# Changing a minibinder against UPF0250 protein CMP96_02780

The binder covers a surface of strands, loops and one helix on UPF0250 protein CMP96_02780, from Gammaproteobacteria, where hydrophobic side chains lie among charged ones. The binder itself has 90 residues and three helices. All structures and outcomes here are model predictions, untested by experiment.

Target sequence: MQQPPTIEFPCEYPIKVIGIASTEFRQSVVRILKSFDERLSDQAIAVQPSAKGNYESIKVTLTATSESMLVKLFAELKTLPDLKMVL

Starting binder: DDDDDDVVFTESEKKILKPLKDNADELKSEESFSKEVKKLADKVFRQRIRLRSYLNSKDKEKRKKFYKKIEKYADELMDALDKEADAKKQ

Structure prediction before any mutation:
Amino acid sequence: MQQPPTIEFPCEYPIKVIGIASTEFRQSVVRILKSFDERLSDQAIAVQPSAKGNYESIKVTLTATSESMLVKLFAELKTLPDLKMVL
Amino acid sequence: DDDDDDVVFTESEKKILKPLKDNADELKSEESFSKEVKKLADKVFRQRIRLRSYLNSKDKEKRKKFYKKIEKYADELMDALDKEADAKKQ
């Protein structure tokens, strides 16, 4: 029986972040994302507000280079007070 | 409907999942959110787990199907959060 599937690095890792719609929240998320992937441009980051504008999602696909990169990334995002969900 | 609930996690995947699980648990503990929001948060987290099994998959169609499921549930979660925030004006 083979081992369960694992993530092979490097890989393209889709990330979506949902939180309270604010400029500060979005800027904090973008800053964190760019600190982990130096090749990210603003064009690669998609922001979509909710229908009533209370929340927004921030979507990006990063080049994940290691397990520890993902662990650190998710830990930093979790510290944001306006964050509701990281995917 | 595909159902691949029997995926076993590596130790690496458990470490990555812990911050995401803690995030979902924090959302579930918030009294101001409905049971529907909490249920959707759980669904999104579970679908994220399934996607990990297919990030490097040769089966591109199955990977695409899991991406679509995650997007669907994430949109539903954001819609539910949004609607409930609006309803709490009073």

Every change is made in the binder. Each mutant is built on and compared with the current lead, the best design so far.

## V8I and N56H

The predicted verdict on V8I with N56H is essentially unchanged binding. The larger I8, in a loop, reaches target P4. In helix 2, H56 touches target P5 but gives up asparagine's hydrogen bond to the backbone of target E8. Neither change is kept.

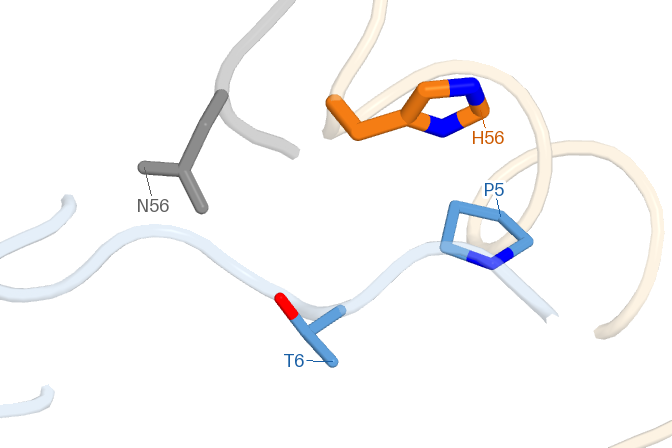
N56H near target P5 and T6, with the old binder overlaid on the new pose; close-ups show old side chains gray, new ones orange and target residues blue. The close-ups each come from a single predicted structure, whose polar contacts are dashed; some don't hold up in repeat predictions, and the text doesn't count them.

## A24L and L81M

A24L with L81M may render the binder more potent, the model suggests. L24 in helix 1, like alanine, only grazes target M85. In helix 3, flexible M81 keeps leucine's contact with target Y55 and also reaches target K84. That reach may help, though neither change is tested alone. This mutant becomes the current lead.

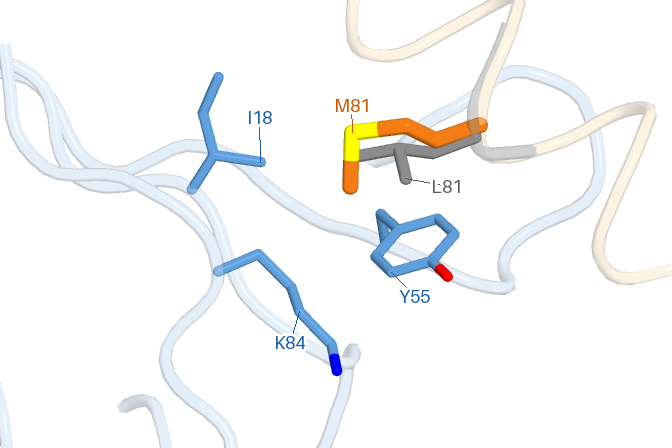
L81M beside target I18, Y55 and K84.

## K15R, D22E and K89E

Should K15R, D22E and K89E be adopted, the target is expected to be held about as tightly. In helix 1, R15 gains a salt bridge to target E67, and E22 preserves the one to target K78. In helix 3, E89 loses lysine's hydrogen bond to target N54. The lead stays.

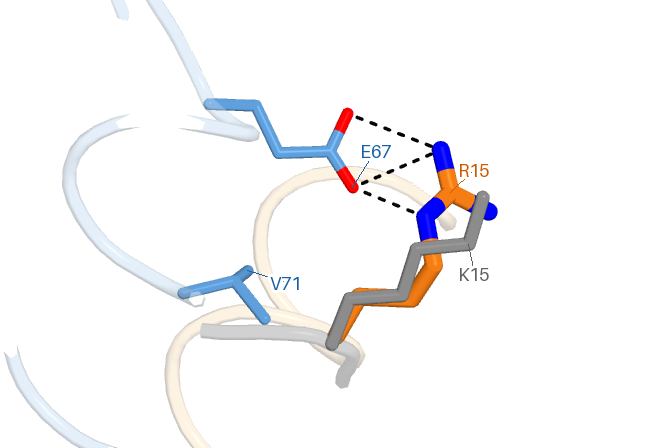
K15R beside target E67 and V71.

## K15R and R52H

For K15R with R52H, the computed verdict is little change in binding. R15 again pairs with target E67. H52 in helix 2 retains contact with target I7 and hydrogen-bonds to target Y13, while binder D86 loses its bond to target N54. Both changes are set aside.

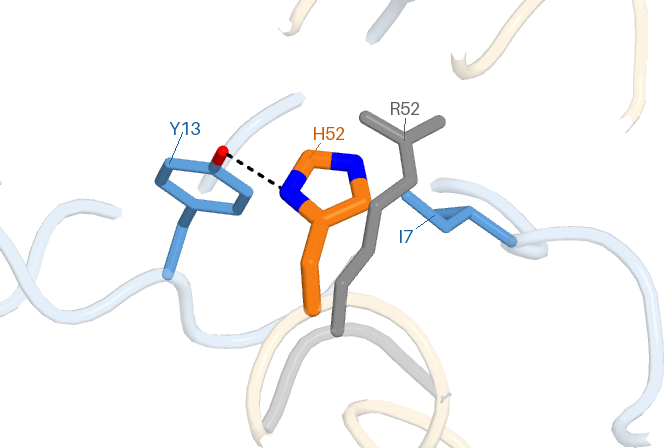
R52H beside target I7 and Y13.

## D22N

D22N may leave predicted potency about the same. Removing the charge breaks the salt bridge to target K78, but binder E26, one turn along, takes it over, which may explain the tolerance. The lead keeps D22.

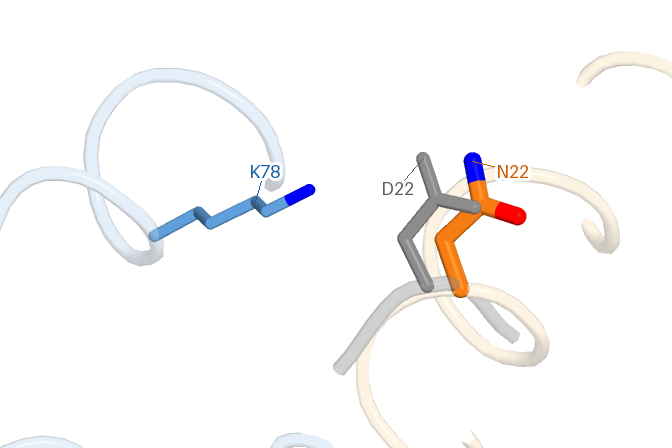
D22N beside target K78.

## R48K, L55Y and Y67V

With R48K, L55Y and Y67V, the modelled grip is about as tight. In helix 2, K48 loses arginine's hydrogen bond to target Y13, while the broader Y55 extends from target Y13 to I7 and P14. V67 in helix 3 still touches target P14. None is carried forward.

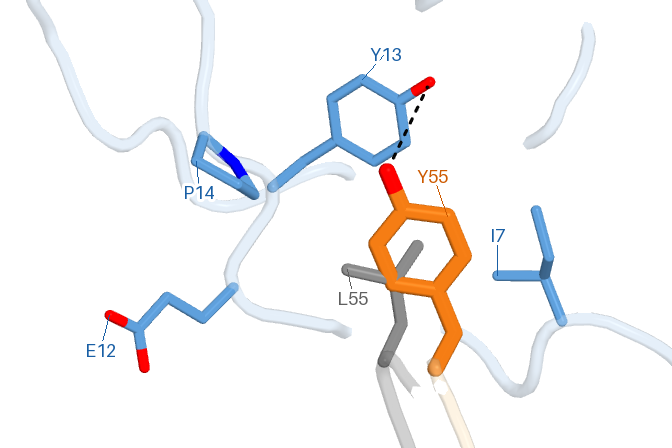
L55Y beside target I7, E12, Y13 and P14.

## E71D

The predicted verdict on E71D is improved binding. In the lead, this helix 3 glutamate pairs with target K59; aspartate pairs with both K16 and K59. The shorter side chain probably places its charge better between these lysines. D71 enters the current lead.

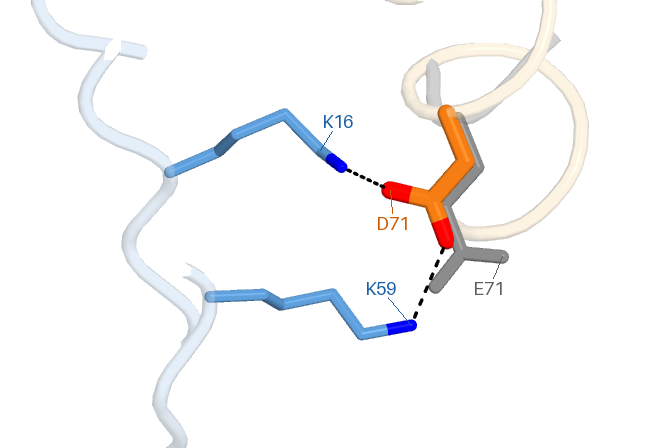
E71D beside target K16 and K59.

## L40Y, D79E and D86E

L40Y, D79E and D86E together may raise predicted potency. Position 40 in helix 2 has no lasting target contact either way. In helix 3, the longer E79 reaches target S50 and hydrogen-bonds to the backbone of target A51. E86 still touches target K52 but trades that salt bridge for a hydrogen bond to target N54. A closer fit to this loop plausibly helps, and all three join the current lead.

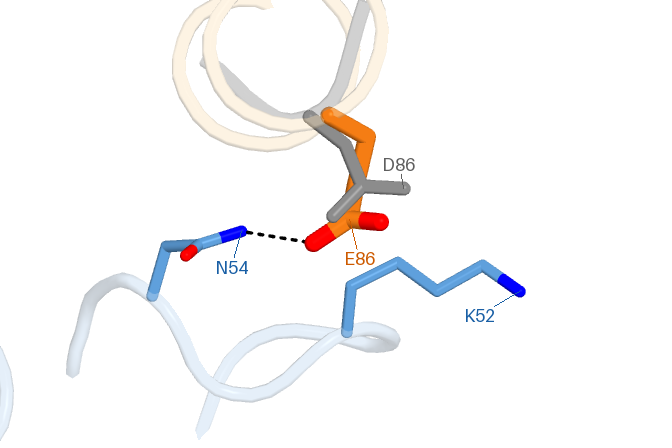
D86E beside target K52 and N54.

## D22F, E86P and K89R

Should D22F, E86P and K89R be adopted, a far weaker hold is predicted. F22 still touches target K78, but P86 and R89 both lose hydrogen bonds to target N54, and P86 leaves target K52. Proline, lacking a backbone NH, may also disrupt the end of helix 3. The lead stands.

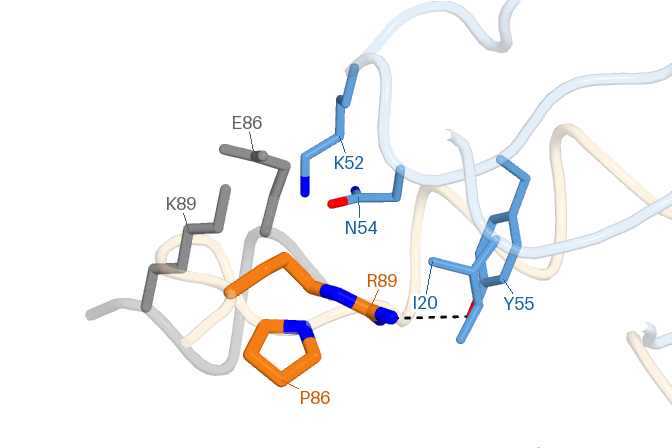
E86P and K89R with target I20, K52, N54 and Y55.

## S12A, E13M and M78V

The computed verdict on S12A, E13M and M78V is reduced binding. In helix 1, A12 stays against target E67 and M13 gains target I7. In helix 3, V78 keeps target I18 and S50 but loses Y55, E56 and S57. Short, branched valine probably cannot span the strands as methionine does. The mutant is dropped.

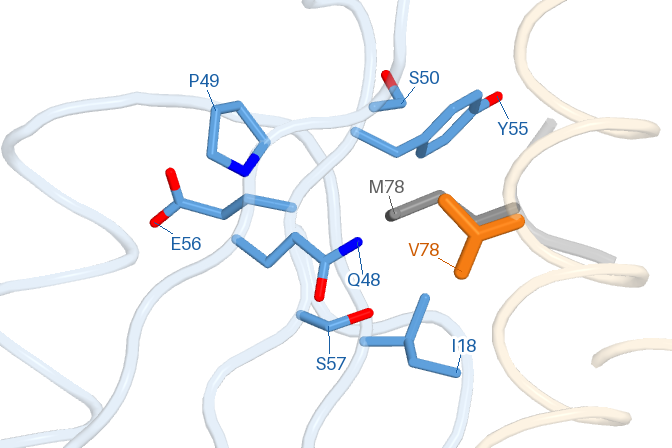
M78V among target I18, Q48, P49, S50, Y55, E56 and S57.

## A74W, L77I and D82N

A74W, L77I and D82N, all in helix 3, may render the binder far less potent by prediction. W74 contacts a broad patch including target K16, I18 and L87, which alanine only skims. I77 keeps target M85. N82 loses aspartate's hydrogen bonds to the backbone of target A51, K52 and N54. Crowding by tryptophan or loosening of that loop could be responsible. None is kept.

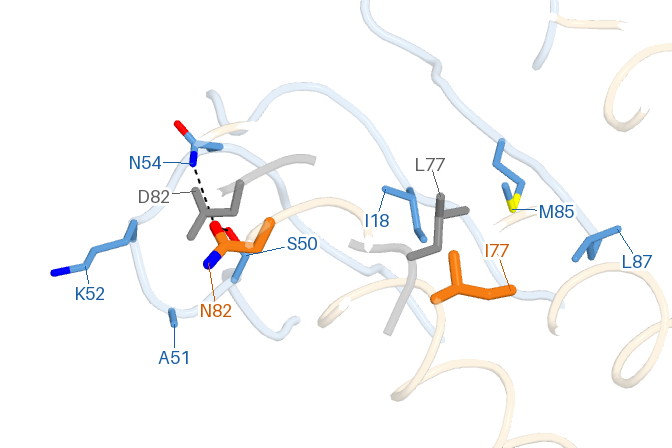
D82N and L77I with target I18, S50, A51, K52, N54, M85 and L87.

## I16W, L24F and M81L

Adopting I16W, L24F and M81L is expected to loosen the hold greatly. W16 in helix 1 adds target I7, Y13 and V71 to isoleucine's partners, E67, L70 and F74. F24 still meets target M85, while L81 loses target K84. The extra bulk may unseat helix 1, so more contact need not mean a better fit. The lead is retained.

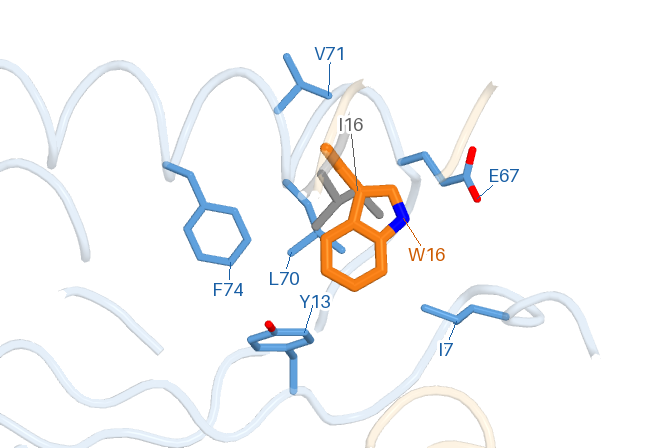
I16W among target I7, Y13, E67, L70, V71 and F74.

## L20S, L24F and D71N

For L20S, L24F and D71N, the predicted verdict is greatly reduced binding. Small, polar S20 in helix 1 keeps target V86 but loses F74 and L87, although F24 now reaches that leucine. Neutral N71 hydrogen-bonds to target K16 but forfeits the salt bridges. Both the hydrophobic and the electrostatic losses could contribute, and the mutant is discarded.

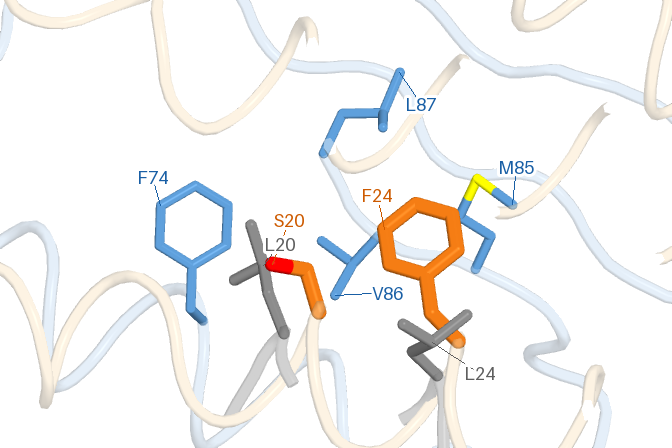
L20S and L24F beside target F74, M85, V86 and L87.

## Y67W

Y67W may make the binder less potent, according to the model. Either ring rests against target P14, so the local contact does not explain the result. Farther away, binder I16 loses target F74 and binder L20 loses target L87, hinting that the larger ring shifts the pose. Y67 stays.

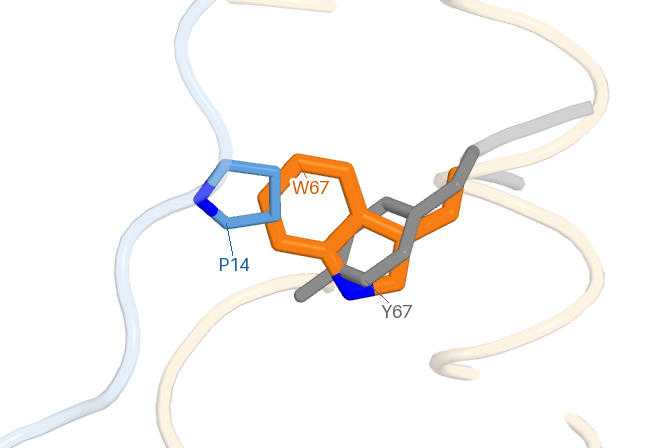
Y67W beside target P14.

## L27T and R48H

Should L27T and R48H be adopted, the target is predicted to be held more weakly. T27 in helix 1 gains a hydrogen bond to the backbone of target K84 but loses leucine's contact with target M85. H48 keeps target L87 without bonding to target Y13. K48 also lacks that bond in a tolerated mutant, so its loss alone is a doubtful explanation. Neither change is kept.

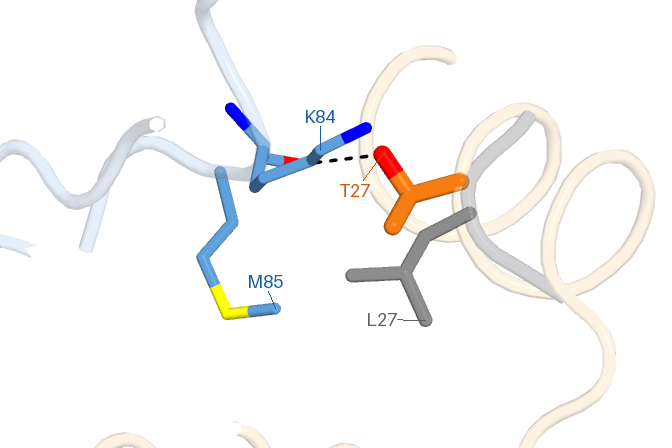
L27T beside target K84 and M85.

## I16N

The modelled verdict on I16N is reduced binding. Asparagine touches target E67 and V71 but abandons L70 and F74. A polar amide presumably suits this hydrophobic patch less well than isoleucine, which remains in the lead.

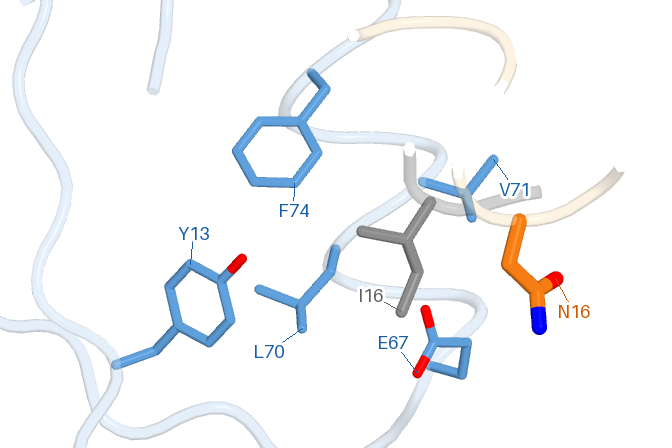
I16N among target Y13, E67, L70, V71 and F74.

## S12E, L20H and A41V

S12E, L20H and A41V may cut predicted potency sharply. E12 loses contact with target E67, possibly through charge repulsion. The more polar H20 keeps target F74 but loses V86 and L87. V41 in helix 2, like alanine, only brushes target M85. Binder I16 also leaves target L70 and F74, suggesting that helix 1 is dislodged. The lead stands.

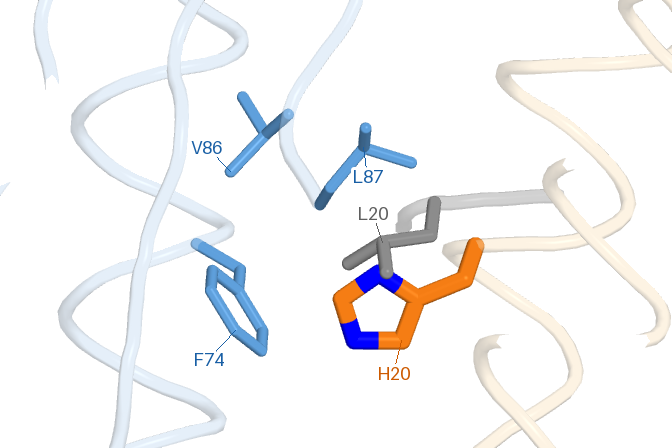
L20H beside target F74, V86 and L87.

## K15R

With K15R alone, the target is expected to be held about equally tightly. Lysine only grazes target V71, whereas arginine forms a salt bridge with target E67. The pairing may gain little because it competes with water, and it is not adopted.

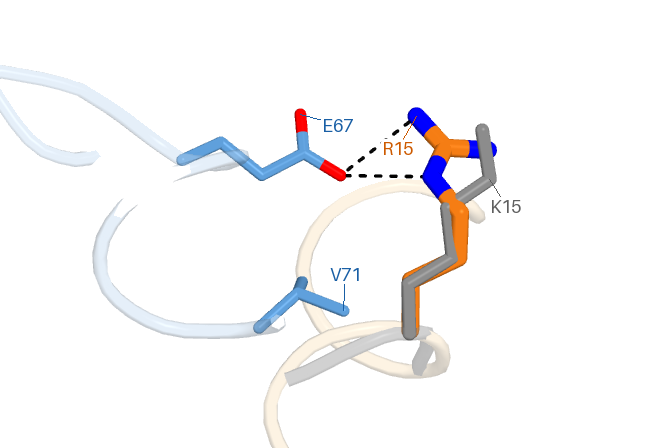
K15R beside target E67 and V71.

## The final design

The best design overall carries A24L, L40Y, E71D, D79E, L81M and D86E. It is predicted to bind far better than the start, with a confidently modelled interface.

Final sequence: DDDDDDVVFTESEKKILKPLKDNLDELKSEESFSKEVKKYADKVFRQRIRLRSYLNSKDKEKRKKFYKKIDKYADELMEAMDKEAEAKKQ

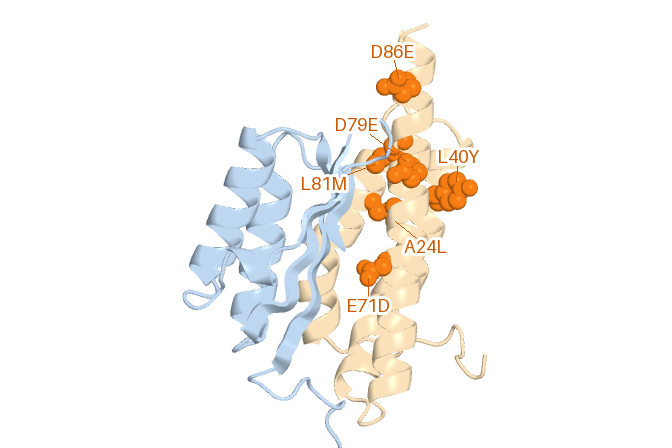
The final complex, with the target pale blue, the binder pale orange and side chains that differ from the start as orange spheres.

## What this target wants from a binder

On helix 1, the predictions favor medium-sized aliphatic side chains: I16 against target L70 and F74, L20 against target F74, V86 and L87, and L24 and L27 beside target M85. On helix 2, R48, L51 and L55 surround target Y13, with some tolerance for substitution at 48 and 55.

On helix 3, they favor aspartate at 71, between target K16 and K59, and methionines at 78 and 81, reaching target Y55. Binder E79, D82, E86 and K89 supply hydrogen bonds to the target's S50–N54 loop. Of the favorable changes, only E71D is isolated.

The predictions argue most directly against asparagine at binder position 16 and tryptophan at 67. Combined mutants also caution against polar residues at 20, valine at 78, proline at 86, neutral amides at 71 or 82, and bulky aromatics at 16, 24 or 74. An added salt bridge from position 15 brings no clear predicted benefit.